A minibinder against a cupin protein from Pseudonocardia

The target was a cupin domain-containing protein from Pseudonocardia, and the sequence used may represent one domain of it.

Target sequence: MIRTGLDEITVLATSSQTGGALFAMQIRMPPGGGPPVMHRHDPGEVYYVQSGEFTFYIGGADDPDRRRVTARAGDAVPLAGRTPHTVRNESSEDAVAFVVHAPGAPMEGFLRAVAALEGRPGIDEVLVVAERNGIELLGPIP

The starting design, a minibinder of 70 residues: RRFFDADDFVSNPEFRDAFREFLRLYREARRRGDPDPAPYILEPFSEPARRFIQYLFRYFFFGDPPPLLQ

This is the structural model for those sequences.
């Protein structure tokens, strides 16, 4: 179990278990959960929604094709690598999804490094963790 | 949503612009090799903008909600 923000992450398959190819997890976002910051990274990812409702913000501020997508149980949402995005739970109920990242190491490394931070780390400490794991923080949701 | 739905924080262009500018300056300082640039970058920002950025990161990483806005 990894906690980040309000969210709970259960690791289902590590990067090493798939020879580096995949990192698989389940995420539970309570109401108001999900990163409030647009971000980008080289791996692609797919959400398969198991319950509740997720809101995906896809595309950066200058992207004329940027979109907001709501997904519910049974929906799959692919996100290509290097696509600016974030995923939120803007509903009043818990949202749960199966999520895969390919290749696995950047997101697994980021989540494990955040979980290993102790005490009350400052802004510099958390941003260095993102930088070291190839997670670019881009700004507010457009 | 209530986390960012307070009129002063979510809809305020100053806070959104400050966050974008903070990230730009932070990235530049890190490229120059500055190990701890965040306090210096935040110093010239307005107090509300500094608080917004600090609370956003605390919320993002640790789930600490900002104080309720009146």
């Amino acid at each position: 179990m990894i906690r980040t923000g309000l969210d709970e992450i259960t690791v289902l398959a590590t990067s090493s278990q798939t020879g580096g190819a995949l990192f698989a997890m389940q995420i539970r976002m309570p109401p108001g959960g999900g990163p409030p910051v647009m971000h980008r990274h080289d791996p692609g990812e797919v959400y398969y929604v198991q319950s509740g409702e997720f809101t995906f913000y896809i595309g950066g501020a200058d992207d004329p094709d940027r979109r907001r997508v709501t997904a519910r149980a049974g929906d799959a949402v692919p996100l290509a690598g290097r696509t600016p995005h974030t995923v939120r739970n803007e509903s009043s109920e818990d949202a749960v999804a199966f999520v895969v990242h390919a290749p696995g190491a950047p997101m697994e490394g980021f989540l494990r490094a955040v979980a290993a931070l102790e005490g009350r780390p400052g802004i510099d400490e958390v941003l260095v963790v993102a930088e070291r794991n190839g997670i670019e923080l881009l700004g507010p949701i457009p | 949503r209530r986390f960012f739905d307070a009129d002063d924080f979510v809809s305020n262009p100053e806070f959104r612009d400050a966050f974008r500018e903070f990230l730009r300056l932070y990235r530049e300082a890190r490229r120059r090799g500055d190990p701890d640039p965040a306090p210096y970058i935040l110093e010239p920002f307005s107090e509300p903008a500094r608080r917004f950025i600090q609370y956003l990161f605390r919320y993002f990483f640790f789930g600490d909600p900002p104080p309720l806005l009146q």

The site combined a helix, running through target I123, D124, L127 and E131, with a neighbouring strand and loop from E136 to P142. A proline-rich loop around target P36 and V37 also contributed, as did the helical residues F110 and V114 and the loop bearing R120 and P121. The binder met this surface mainly with its second and fourth helices. All structures and binding effects described here were computed rather than measured. Each candidate was made from, and compared with, the best design so far, called the parent.

The first candidate, F3→Q, was predicted to be neutral, and the starting design remained the parent. Neither side chain made a steady target contact from this loop near the binder's N-terminus. Elsewhere, binder L56 lost its packing against target P36 and V37, and binder F60 against V37, without evident cost.

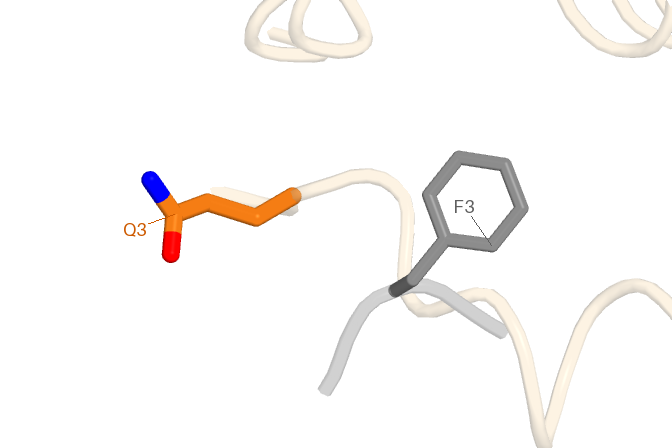
F3→Q, with the old binder laid onto the new pose and no target residue near enough to draw; in close-ups the old side chain is gray, the new one orange and target residues blue. Each close-up shows one of several predicted models, with close polar atoms joined by dashes; the text follows the consensus of the predictions, so the two can differ.

With F61→P, predicted binding was far weaker, and the mutation was discarded. In the binder's fourth helix, F61 had rested against target F110, V114 and V126, while its backbone formed a hydrogen bond with that of target G5. The mutant could not be placed reliably on the target, so its contacts were unknown. Proline has neither a large ring to bury nor an amide hydrogen to donate, and it may have damaged both the packing and the helix.

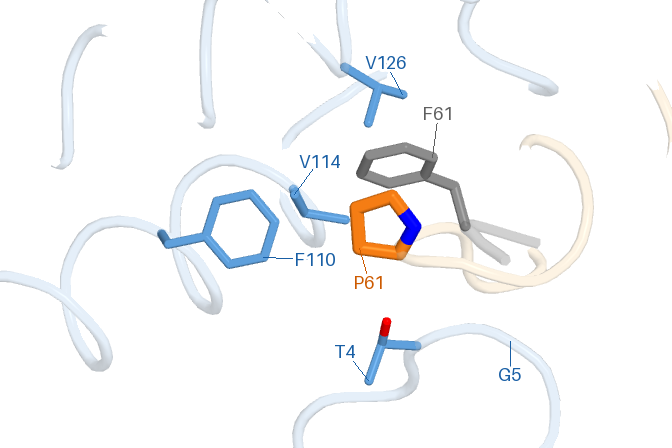
F61→P, shown with target T4, G5, F110, V114 and V126.

D36→S was predicted to strengthen binding, and this candidate became the parent. The aspartate, in the loop before the binder's third helix, had held its negative charge close to that of target D124. Serine only grazed the same residue. Because no substantial contact was added, the gain probably came from relieving repulsion between two carboxylates.

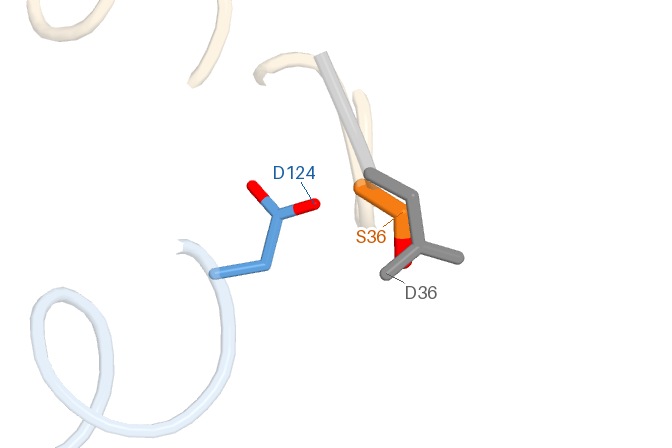
D36→S beside target D124.

Predicted affinity rose with Y26→W, which was carried forward. The tyrosine in the binder's second helix had formed a hydrogen bond with target D124 and lain against L127. Tryptophan kept both interactions and also reached target V128 and E131. Its indole can donate a hydrogen bond as the tyrosine hydroxyl does, and the broader ring probably helped by covering more of the target helix.

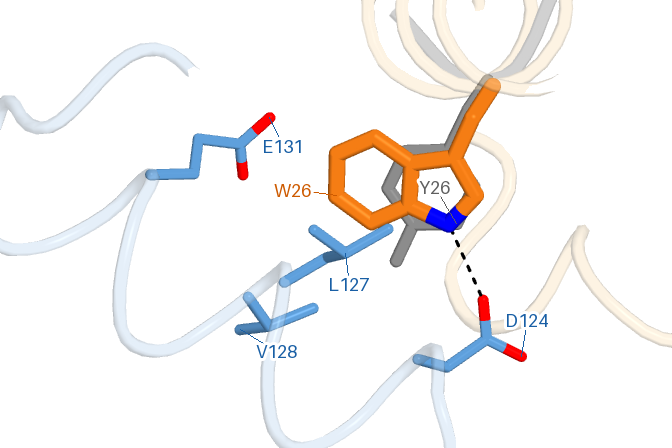
Y26→W, shown with target D124, L127, V128 and E131.

R58→G, in the binder's fourth helix, was predicted to be beneficial and was retained. The arginine had formed a hydrogen bond to the backbone of target P121, but it had also pressed against target R120, another positive residue. Glycine made only marginal contact with R120, against which binder F62 now packed, while binder R20 lost its contact with target P140. Relief of the repulsion may have outweighed both the lost hydrogen bond and the usual cost of glycine in a helix.

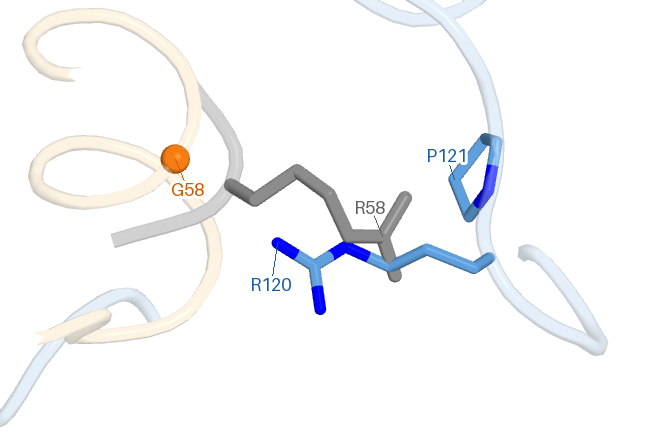
R58→G beside target R120 and P121.

A38→S caused a large fall in predicted affinity and was rejected. From the binder's third helix, alanine had fitted against target I123 and made a backbone hydrogen bond to D124, whereas serine held neither contact. Packing shifted elsewhere too, with binder L23 losing target L137 and binder F57 gaining it, and binder Y59 lost its hydrogen bond to target G32. A hydroxyl was probably hard to accommodate so close to a nonpolar side chain, and a small displacement could have broken the backbone bond as well.

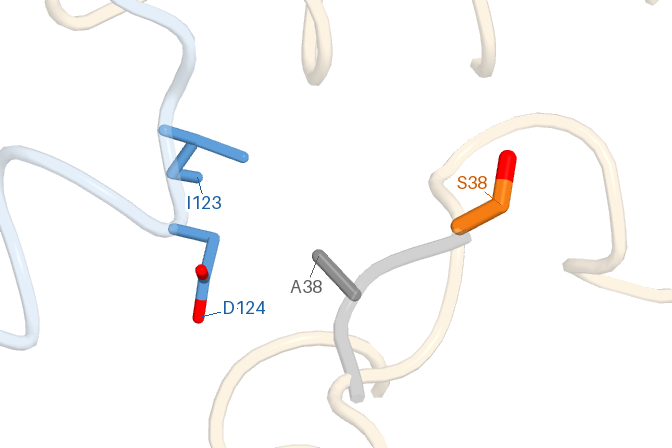
A38→S, shown with target I123 and D124.

The double mutation V10→L/F57→L gave stronger predicted binding and became the parent. Position 10, in the binder's first helix, had no steady target contact before or after. In the fourth helix, L57 met target I123 and L127 just as phenylalanine had. The contacts changed at its neighbours: binder F60 gained target F110 but lost P36 and a backbone hydrogen bond with G5, and binder F62 exchanged target R120 for L117 and V126. These rings may have settled better into the hydrophobic surface, but neither mutation was tested alone, so neither could be given the credit.

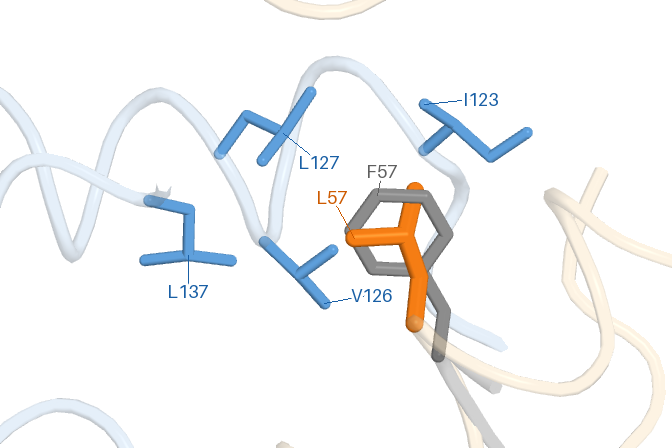
F57→L, shown with target I123, V126, L127 and L137.

L56→P was predicted to be strongly deleterious and was dropped. Leucine had only brushed target P36, V37 and P140, and proline still brushed the first two. Farther away, binder F60 lost target V37, and binder L69 and Q70 lost their hold on target I123, although some new contacts appeared, including one between binder Q54 and I123. With so little direct contact at stake, distortion of the fourth helix by proline was the likelier cause.

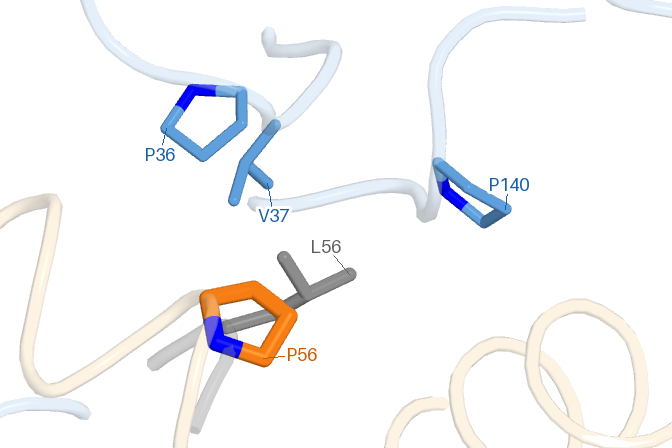
L56→P near target P36, V37 and P140.

Predicted binding was much weaker with F22→W, and the parent was kept. Both rings, projecting from the binder's second helix, lay against target I123 and L127, so the local contacts did not explain the result. Binder L69 and Q70, however, lost target I123, binder F62 moved from target L117 to R120, and binder D64 gained a salt bridge with R120. The larger ring may have forced the binder to sit differently on the target.

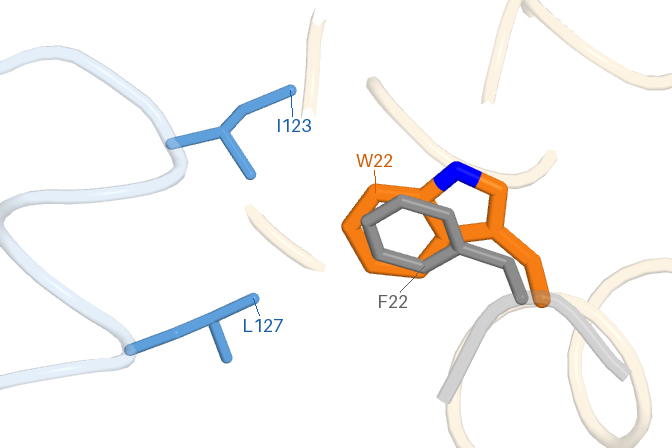
F22→W, shown with target I123 and L127.

L25→R left predicted affinity about the same and was not adopted. Although position 25 lay in the binder's second helix, neither leucine nor arginine engaged the target steadily. It presumably pointed away from the interface, where even a new charge mattered little.

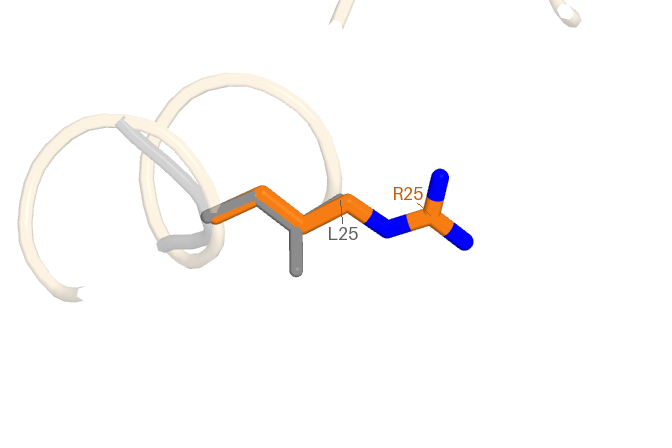
L25→R, with no target residue close enough to draw.

R20→I was predicted to be neutral, so arginine stayed. Both side chains reached from the binder's second helix to target P140. The contact apparently needed only some hydrocarbon surface, which isoleucine and the aliphatic part of arginine could each supply.

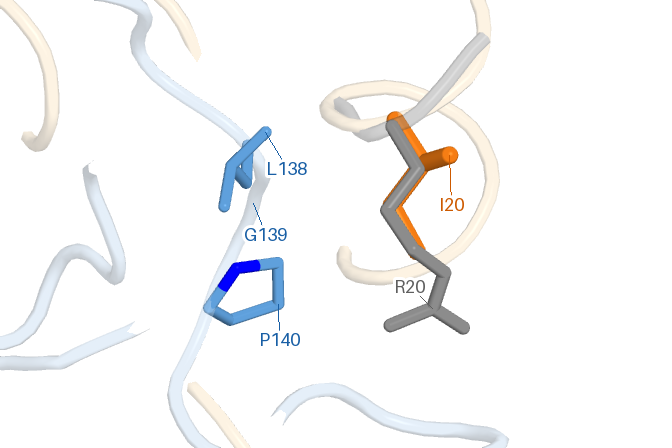
R20→I beside target L138, G139 and P140.

With L68→Y, predicted binding was essentially unchanged, and the parent stood. Leucine, in the binder's C-terminal loop, had made glancing contact with target R120 and P121, and tyrosine made no lasting contact at all. Those peripheral touches seemed to contribute little.

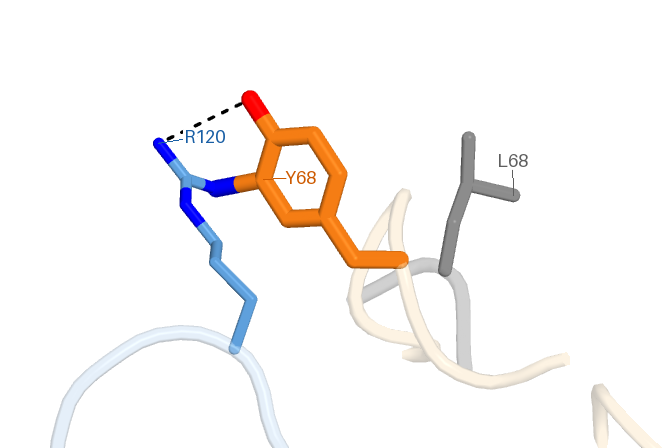
L68→Y near target R120.

F60→L had no appreciable effect on predicted affinity and was not carried forward. In the binder's fourth helix, phenylalanine had contacted target P35, V37, F110 and L137. Leucine kept all but F110 and restored the backbone hydrogen bond with target G5, while binder L57 lost target I123. The gain and losses may have balanced, suggesting that an aromatic ring was not essential here.

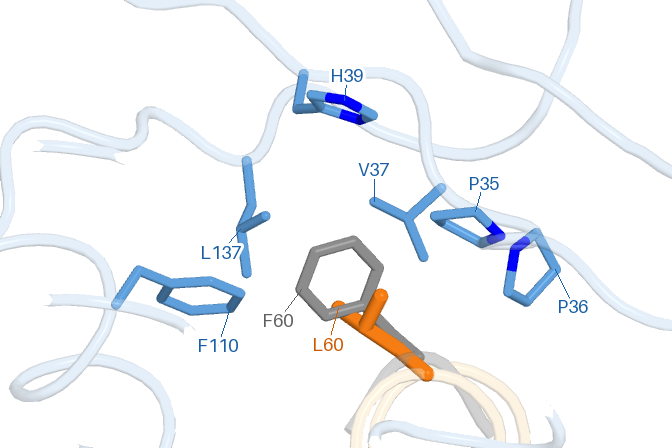
F60→L, shown with target P35, P36, V37, H39, F110 and L137.

P37→I was predicted to weaken binding and was set aside. Proline, at the start of the binder's third helix, had scarcely met target D124, whereas isoleucine made a backbone hydrogen bond to it. The contacts therefore did not account for the loss. Proline often suits the first turn of a helix, and its rigidity may have been worth more than the added bond.

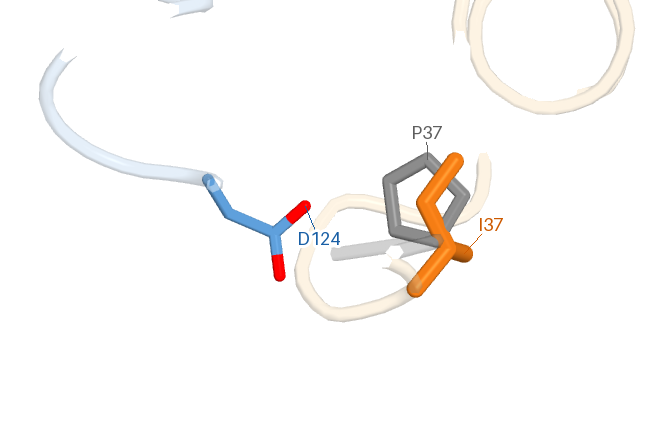
P37→I beside target D124.

For S36→N, predicted binding was about as strong as the parent's, and serine was retained. Asparagine, like serine, only grazed target D124 from the binder loop. Since asparagine is close to aspartate in size but uncharged, this supported the inference that the earlier gain at position 36 came from removing the charge.

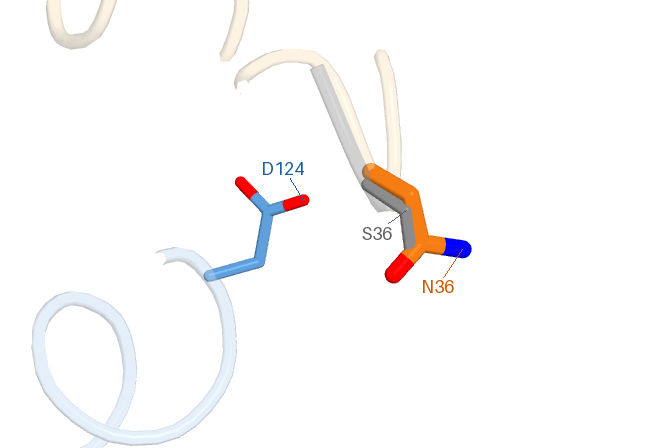
S36→N beside target D124.

Predicted affinity fell sharply with F19→Y, which was rejected. From the binder's second helix, phenylalanine had spanned target V37, G139 and P140, and tyrosine kept only the latter two. Binder R27 also lost its salt bridge with target E136, and binder R30 its packing against E131, though binder L56 picked up V37. The added hydroxyl probably fitted poorly against this nonpolar patch and displaced the helix.

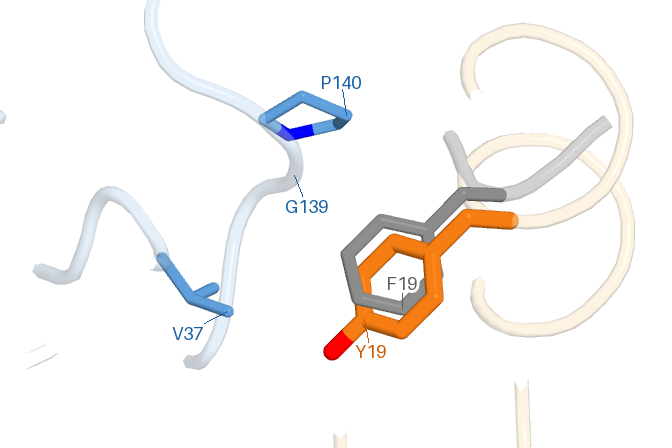
F19→Y, shown with target V37, G139 and P140.

R30→P was predicted to weaken binding greatly and was discarded. Arginine, late in the binder's second helix, had lain against target E131 and formed a salt bridge with it, while proline made no steady contact. Binder R31 took over the bridge to E131, but binder R27 lost its own with target E136, and binder L69 lost target I123. That the replacement bridge did not rescue the candidate suggested that proline had also disturbed the helix.

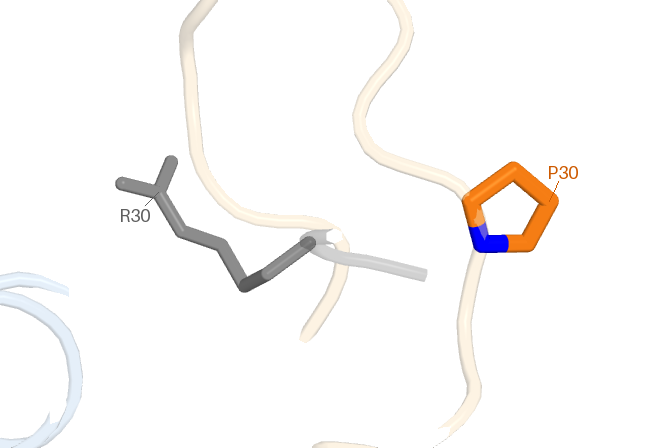
R30→P, with the old binder laid onto the new pose and no target residue close enough to draw.

The best design overall was V10→L/Y26→W/D36→S/F57→L/R58→G. Its predicted binding was far stronger than that of the starting design, and its interface was modelled with confidence.

Final sequence: RRFFDADDFLSNPEFRDAFREFLRLWREARRRGDPSPAPYILEPFSEPARRFIQYLLGYFFFGDPPPLLQ

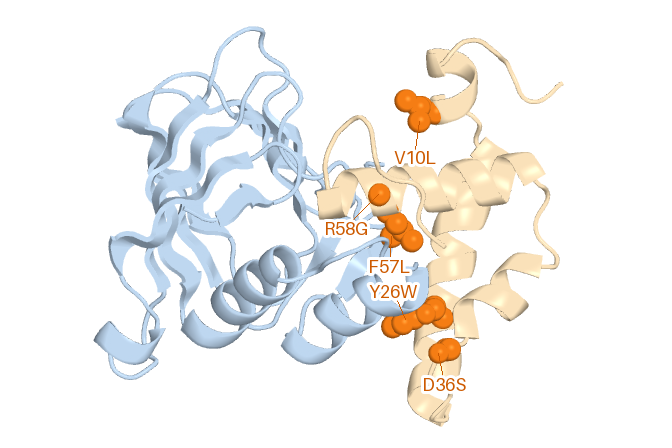
The whole final complex, with the target pale blue, the binder pale orange and the side chains that differ from the start as orange spheres.

Taken together, the predictions favored a closely fitted hydrophobic face. Binder F22, A38 and L57 gathered around target I123, with F22 and L57 also covering L127, and the tail residues L69 and Q70 added further contact with I123. Binder F19 and L23 covered target V37 and the stretch from L137 to P140. Binder F60, F61 and F62 met the nonpolar surface around target F110, V114 and V126, with leucine an acceptable alternative at position 60. A large ring able to donate a hydrogen bond was favored at binder position 26. Along the edge, binder R27 and R30 paired with target E136 and E131, while target D124 accepted hydrogen bonds from binder W26 and the backbone of A38.

The predictions also favored avoiding like charges, with an uncharged residue at binder position 36, near target D124, and glycine over arginine at 58, near target R120. They disfavored an added hydroxyl at binder positions 19 and 38, a larger ring at 22, and proline at the helical positions 30, 56 and 61, although the existing proline at 37 was preferred to isoleucine. Binder positions 3, 20, 25 and 68 tolerated the substitutions tried, with no predicted gain.